Client: The target is an anti-sigma factor antagonist from Thermomonosporaceae.

Target sequence: MDFDISLLHHDSCTLLRIQGEIDVVSRARFEESMLGVLDAGQAMIVDMRQVTFCDSTGLNAIVSANRRAAERDVPIALVAPPPRVERVFHITGIDQYVPVYGSVREAIGSFGTPP

Starting nanobody: EVQVVESGGGLVQPGGSLRLSCAASGFTTGFRERIIGWYRQAPGNQHERVAIITFGGYRFYPDSVKGRFTISRDNAKNTGYLQMNSLKSEDTAVYYCAAFSLSDPDYAYWGQGTQVTVSS

Co-folded model of the target and the binder:
Amino acid sequence: MDFDISLLHHDSCTLLRIQGEIDVVSRARFEESMLGVLDAGQAMIVDMRQVTFCDSTGLNAIVSANRRAAERDVPIALVAPPPRVERVFHITGIDQYVPVYGSVREAIGSFGTPP
Amino acid sequence: EVQVVESGGGLVQPGGSLRLSCAASGFTTGFRERIIGWYRQAPGNQHERVAIITFGGYRFYPDSVKGRFTISRDNAKNTGYLQMNSLKSEDTAVYYCAAFSLSDPDYAYWGQGTQVTVSS
Repeated sequence: MDFDISLLHHDSCTLLRIQGEIDVVSRARFEESMLGVLDAGQAMIVDMRQVTFCDSTGLNAIVSANRRAAERDVPIALVAPPPRVERVFHITGIDQYVPVYGSVREAIGSFGTPP
Repeated sequence: EVQVVESGGGLVQPGGSLRLSCAASGFTTGFRERIIGWYRQAPGNQHERVAIITFGGYRFYPDSVKGRFTISRDNAKNTGYLQMNSLKSEDTAVYYCAAFSLSDPDYAYWGQGTQVTVSS
């Protein structure tokens, strides 16, 4: 499956659906797409359900996006990242800052629920 | 052999400061591509995350230390740092450094720890 990105816009957020492998070849498209959403001031969901591989360059791109999200004061969430990425986020504690959900519905719910 | 080694711990009075160092050696895949983290453990407790710095220099802190602790890294020296200011008695713990990578079989290399004691 070739690497691909598609966007779905909502009033409150943008959903990025990522397909295929995130590696040194695709990293630039992946990172630029995330930063573009965040620079437009949109809350972002990174839907990784169809990601088949993600290496350290992909992990770094996600962290860079989280930095940009914090700079723009907009939320970011991941949906179903590859198990190795989820594991590294868990053991480092980065998952306390980059929320991970099992479904897009859960991620959308997290953005629209103020206390 | 890959190693991370902490240094800079010691005894300090409340309100004081310490700077911890995390010296890394033996990495074949490069230090600069790793996440560096500081963790602490007081007797009877689990490890608590204290600070993380990523490859790109992005930093994460829990609320308990935010504004008092600063993590940094010097990739040319393969070294991470934790500047600890306004220390409190509850900061007393063994502080551990770790280096993380998706490429490592166990995802992490941990140091042996350095004691920090905050007491009058």

Consultant: Every structure and binding outcome here is a prediction from a modeled interface, not a measurement.

Client: Numbering sequentially along each chain, what does I35L/Y61I do, in the nanobody's CDR1 and CDR2?

Consultant: It is expected to hurt, so the starting design remains the template. Binder I35 rests against target T92, and the backbone of binder Y61 hydrogen-bonds to target Y97. The candidate cannot be placed reliably on the target, and neither change can be singled out.

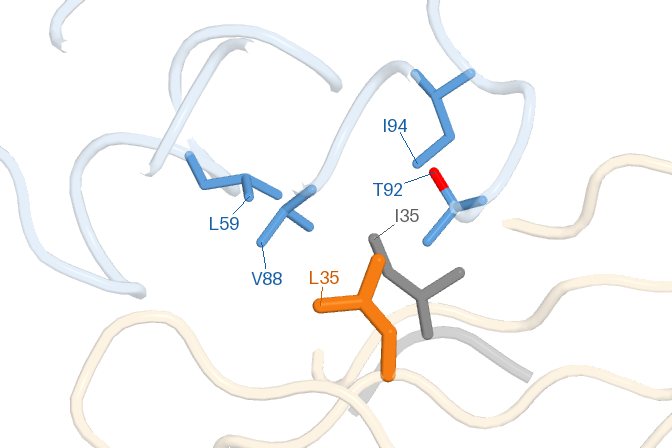
I35L near target L59, V88, T92 and I94, with the old side chain gray, the new one orange and target residues blue. Only one of the repeated predictions is pictured each time, with dashes for its possible hydrogen bonds; the text counts only contacts that most of the models share.

Client: What about F100V, in CDR3?

Consultant: That is a better predicted binder and becomes the template. Phenylalanine touches target I91 and T92; valine keeps both and adds V88. Binder Y39 also shifts its hydrogen bond from the backbone of target T92 to that of I91. A compact nonpolar side chain may fit this patch more easily than a ring.

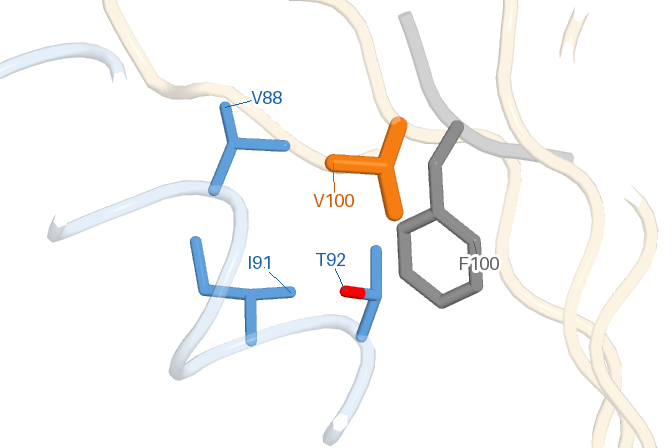
F100V beside target V88, I91 and T92.

Client: And Y58D/S103R, in CDR2 and CDR3?

Consultant: The pair is expected to help, and both changes carry forward. Binder Y58 lies against target V63 and R67, whereas aspartate keeps V63 and forms a salt bridge with R67. Binder residue 103 only grazes target R84, before and after. The charge pairing is a plausible explanation, though neither change is tested alone.

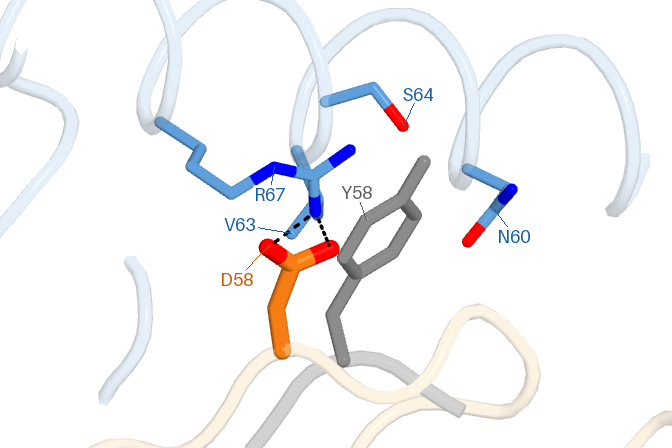
Y58D with target N60, V63, S64 and R67.

Client: How does G56L/D104G fare, in the same loops?

Consultant: It is a far poorer predicted binder, so the template stands. Binder G56 makes a backbone hydrogen bond to target N60, which leucine replaces with simple packing. Binder residue 104 keeps its backbone bond to target R84, but binder Y61 loses its bond to target Y97. CDR2 may need glycine's flexibility, or a new glycine may loosen CDR3.

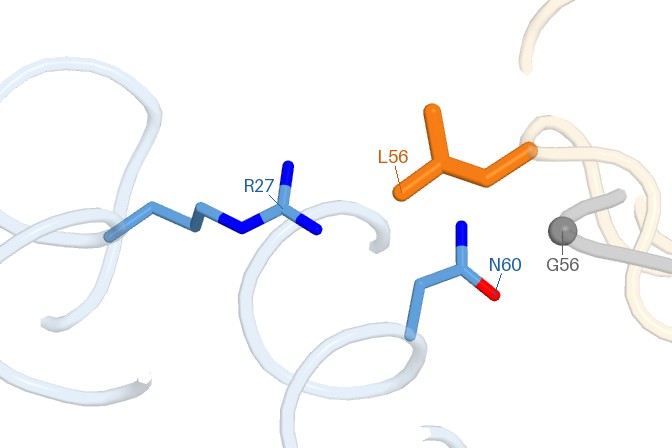
G56L near target R27 and N60.

Client: What happens with F55D/Y107N, again in CDR2 and CDR3?

Consultant: This candidate is a better predicted binder and takes over as template. Binder F55 leans on target S56 and N60, while aspartate hydrogen-bonds to N60, which seems to suit that polar spot. Binder Y107 bonds to target R84 and touches R87, V88 and I91; asparagine has no lasting contact.

Elsewhere, binder Y39 returns to target T92, binder I52 gains target G93, binder R49 loses a bond to target Q96, and a backbone bond to target R84 passes from binder L102 to R103. With so much packing lost, the contacts do not fully explain the gain.

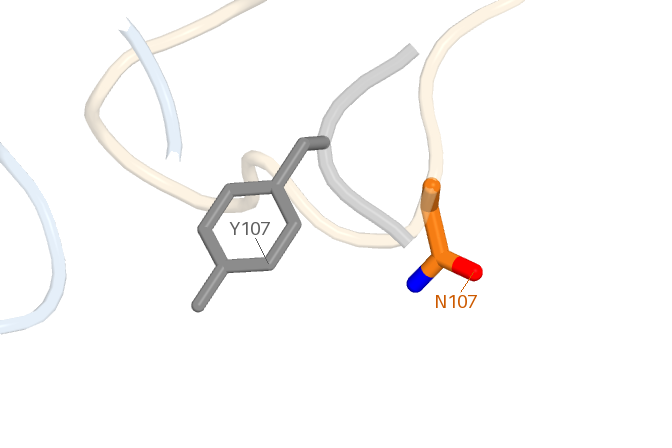
Y107N, with the old binder laid onto the new pose and no target residue close enough to draw.

Client: What does A108Q do in CDR3?

Consultant: It is expected to hurt, and alanine stays. Glutamine reaches target I91, where alanine has no steady contact, and binder R49 gains packing against target T92. These added contacts leave the decline unexplained.

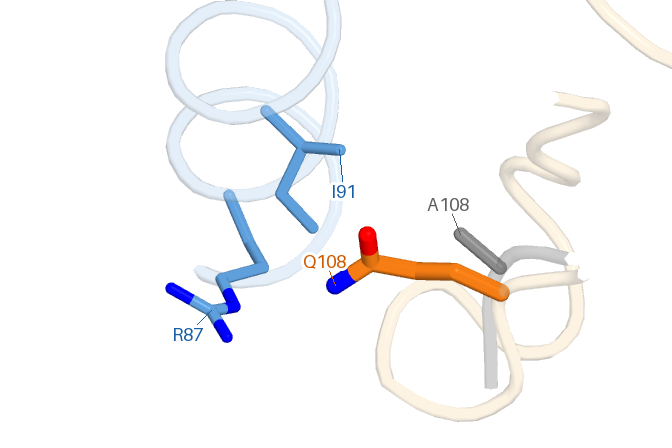
A108Q beside target R87 and I91.

Client: How about F60Y/Y61F in CDR2?

Consultant: That makes a much poorer predicted binder and is dropped. Like phenylalanine, binder Y60 contacts target V63, I94 and Y97, and it adds a hydrogen bond to N66. Binder residue 61 keeps its backbone bond to target Y97. A hydroxyl may be costly beside this nonpolar patch, or missed at 61, but the contacts do not settle it.

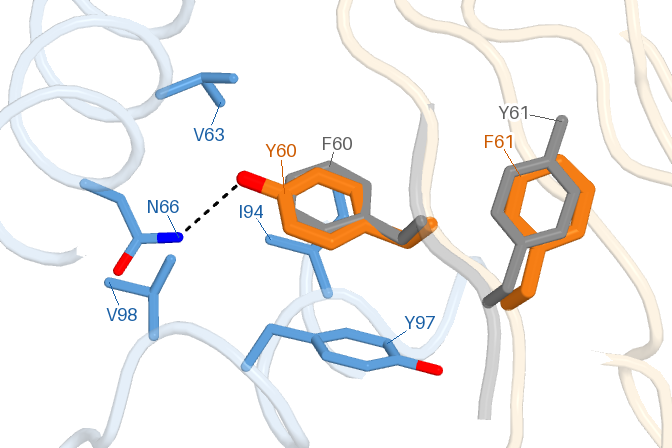
F60Y/Y61F with target V63, N66, I94, Y97 and V98.

Client: And D106Y in CDR3?

Consultant: The change is expected to hurt, so the template keeps aspartate. Binder D106 forms a salt bridge with target R87, while tyrosine merely lies against it. Binder P105 also loses contact with target V88. Packing probably cannot make up for the lost charge pair.

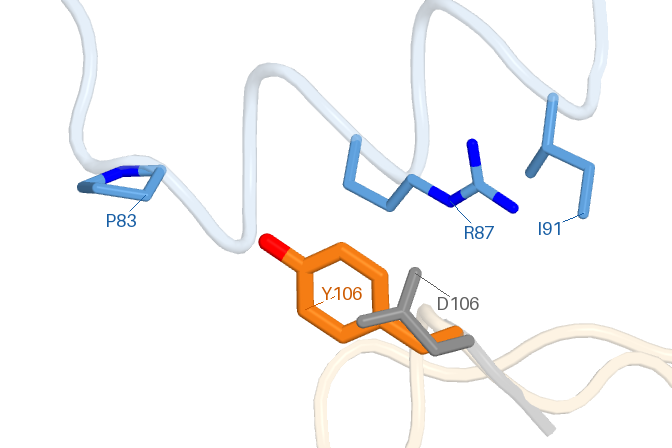
D106Y near target P83, R87 and I91.

Client: What comes of D58K/L102F, in CDR2 and CDR3?

Consultant: It is a far poorer predicted binder, and neither change is kept. Binder K58 trades the salt bridge with target R67 for a hydrogen bond to S64. Binder L102 nestles among target D55, L59, R84, V85 and V88; phenylalanine touches these plus C54 and S56. Charge reversal, crowding or both could outweigh the extra contacts.

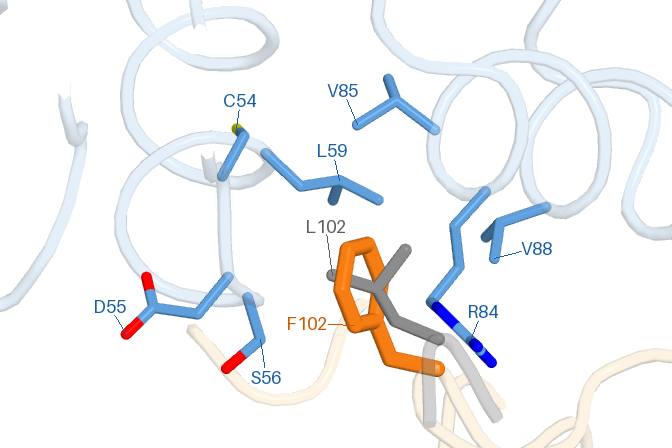
L102F among target C54, D55, S56, L59, R84, V85 and V88.

Client: What about I52Y/F60R in CDR2?

Consultant: Together they are expected to hurt, leaving the template as it is. Binder I52 covers target T92, G93 and I94, while tyrosine touches I94 and Y97. Binder R60 keeps target Y97, loses V63 and I94, and sits near the likewise positive R67. Repulsion and lost nonpolar packing may both contribute.

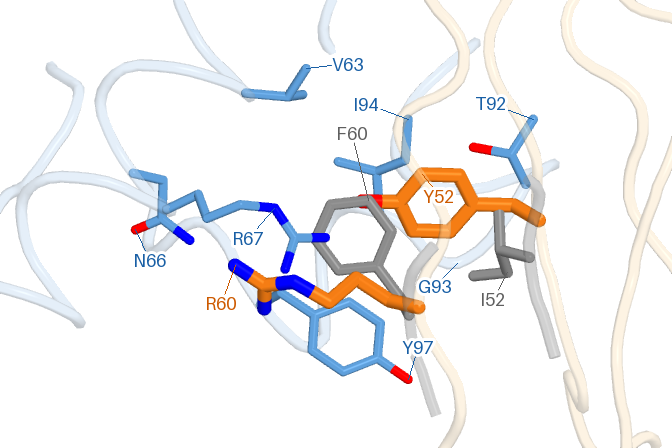
I52Y/F60R with target V63, R67, T92, G93, I94 and Y97.

Client: How does L102W/P105W do in CDR3?

Consultant: It is expected to hurt badly and is set aside. In the template, binder L102 sits by target L59, V85 and V88, and binder P105 meets target R84, R87 and V88. With two tryptophans, no dependable bound arrangement emerges, perhaps because they are too bulky.

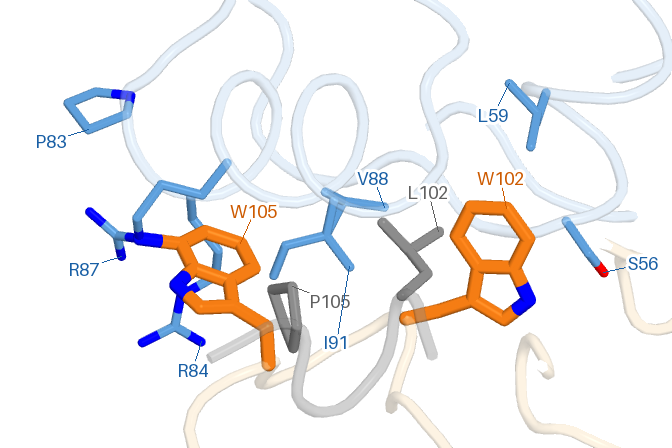
L102W/P105W near target S56, L59, R84, R87, V88 and I91.

Client: And I52R alone?

Consultant: The candidate is a much poorer predicted binder, so isoleucine remains. Its position on the target is uncertain. Isoleucine's contact with target T92, G93 and I94 suggests a close, uncharged site that would accommodate a long, charged side chain poorly.

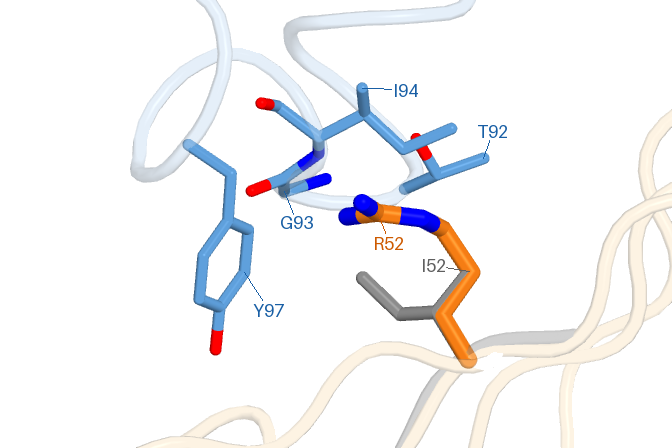
I52R laid onto the earlier design's pose, beside target T92, G93, I94 and Y97.

Client: What if V100F restores the original CDR3 residue?

Consultant: Going back is expected to hurt, and valine stays. Both side chains touch target I91 and T92, but with phenylalanine, binder I52 loses target G93. Valine is now favored in two backgrounds, possibly because the ring disturbs the surrounding fit.

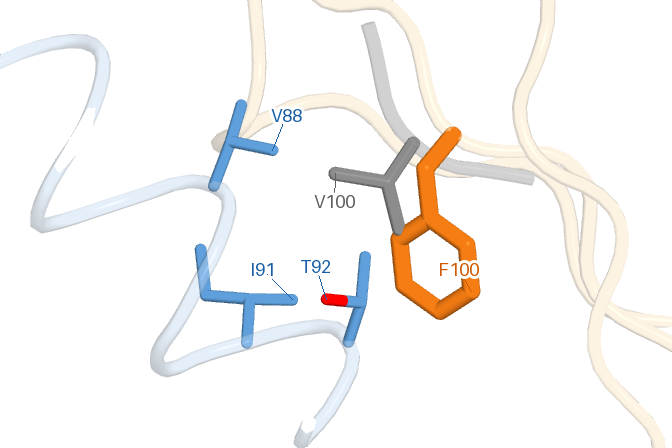
V100F beside target V88, I91 and T92.

Client: What does P105N do in that loop?

Consultant: It yields a poorer predicted binder and is not kept. Proline rests on target R84, R87 and V88, whereas asparagine makes no persistent contact. The salt bridge from binder D106 to target R87 disappears too, suggesting that proline both packs and positions its neighbor.

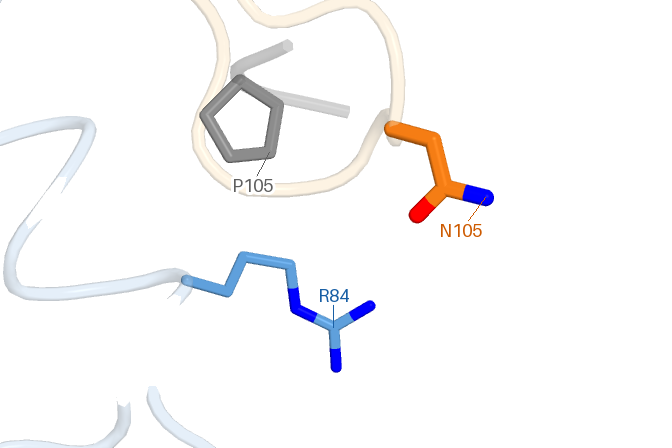
P105N near target R84, with the old binder laid onto the new pose.

Client: And V100N?

Consultant: That is expected to hurt greatly, so the template holds. Asparagine retains valine's contact with target I91 but loses T92. The two side chains are similar in size, so this site appears to want nonpolar character as well as compactness.

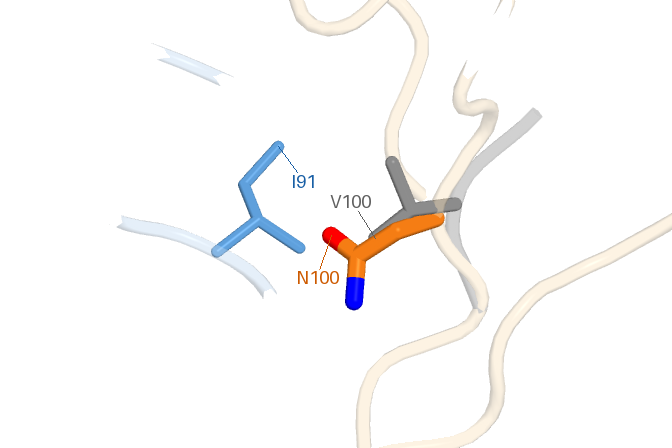
V100N near target I91, with the old binder laid onto the new pose.

Client: How about F60L in CDR2?

Consultant: It is expected to help and joins the template. Leucine keeps phenylalanine's contacts with target I94 and Y97 while giving up V63. A smaller nonpolar side chain may settle more comfortably here, although the contacts alone do not show why.

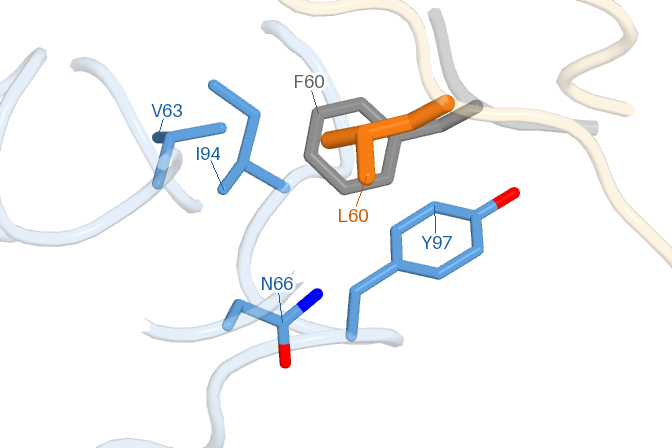
F60L with target V63, N66, I94 and Y97.

Client: What happens with L102K in CDR3?

Consultant: It is a far poorer predicted binder, and leucine stays. Leucine contacts target D55, L59, R84, V85 and V88, but the lysine candidate has no trustworthy placement. Despite the acidic target D55, a positive charge is probably unwelcome among those nonpolar residues and beside R84.

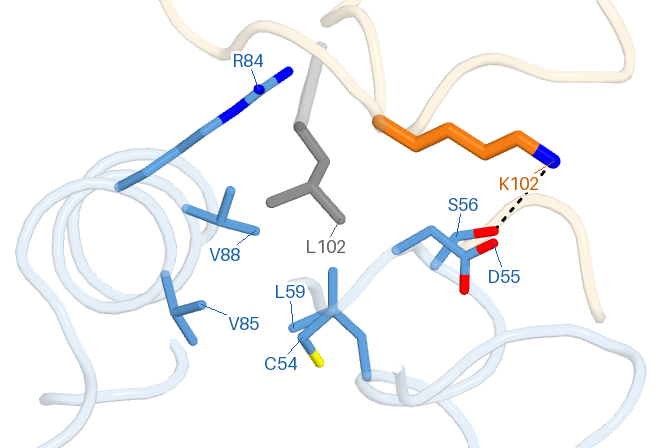
L102K with target C54, D55, S56, L59, R84, V85 and V88.

Client: Which design comes out best overall?

Consultant: The one carrying F55D/Y58D/F60L/F100V/S103R/Y107N. It is a far better predicted binder than the start, with a confidently modeled interface.

Final sequence: EVQVVESGGGLVQPGGSLRLSCAASGFTTGFRERIIGWYRQAPGNQHERVAIITDGGDRLYPDSVKGRFTISRDNAKNTGYLQMNSLKSEDTAVYYCAAVSLRDPDNAYWGQGTQVTVSS

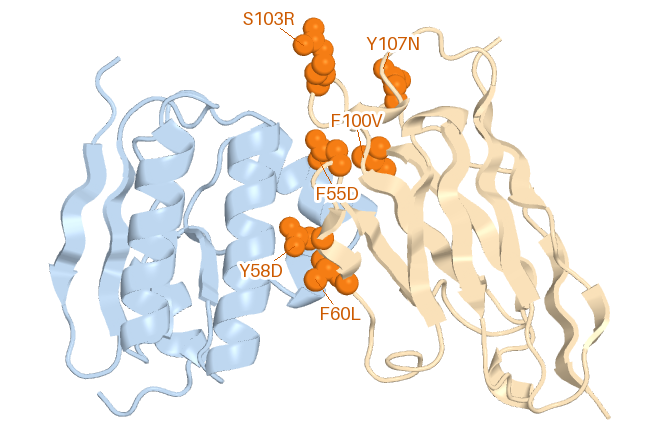
The final complex, with the target pale blue, the binder pale orange and side chains that differ from the start as orange spheres.

Client: So what does this target want from a binder?

Consultant: The predictions favor moderately sized nonpolar side chains at the center. Binder I35, I52, L60 and V100 cover the target stretch from I91 to Y97, while binder L102 sits against target L59, V85 and V88, and binder P105 against target R87 and V88. The binder's framework residues Y39 and R49 hydrogen-bond to the target backbone around T92.

Around that center, they favor acidic residues: binder D58 facing target R67, binder D106 facing target R87, and binder D55 bonding to target N60. Only position 106 among these is tested alone.

They disfavor positive charge at binder 52 and 102, phenylalanine or asparagine at 100, glutamine at 108, and giving up the proline at 105 or the acid at 106. Paired changes also caution, less directly, against positive charge at binder 58 or 60 and large rings at 52, 102 or 105. Matching size and chemistry appears to matter more than adding contacts.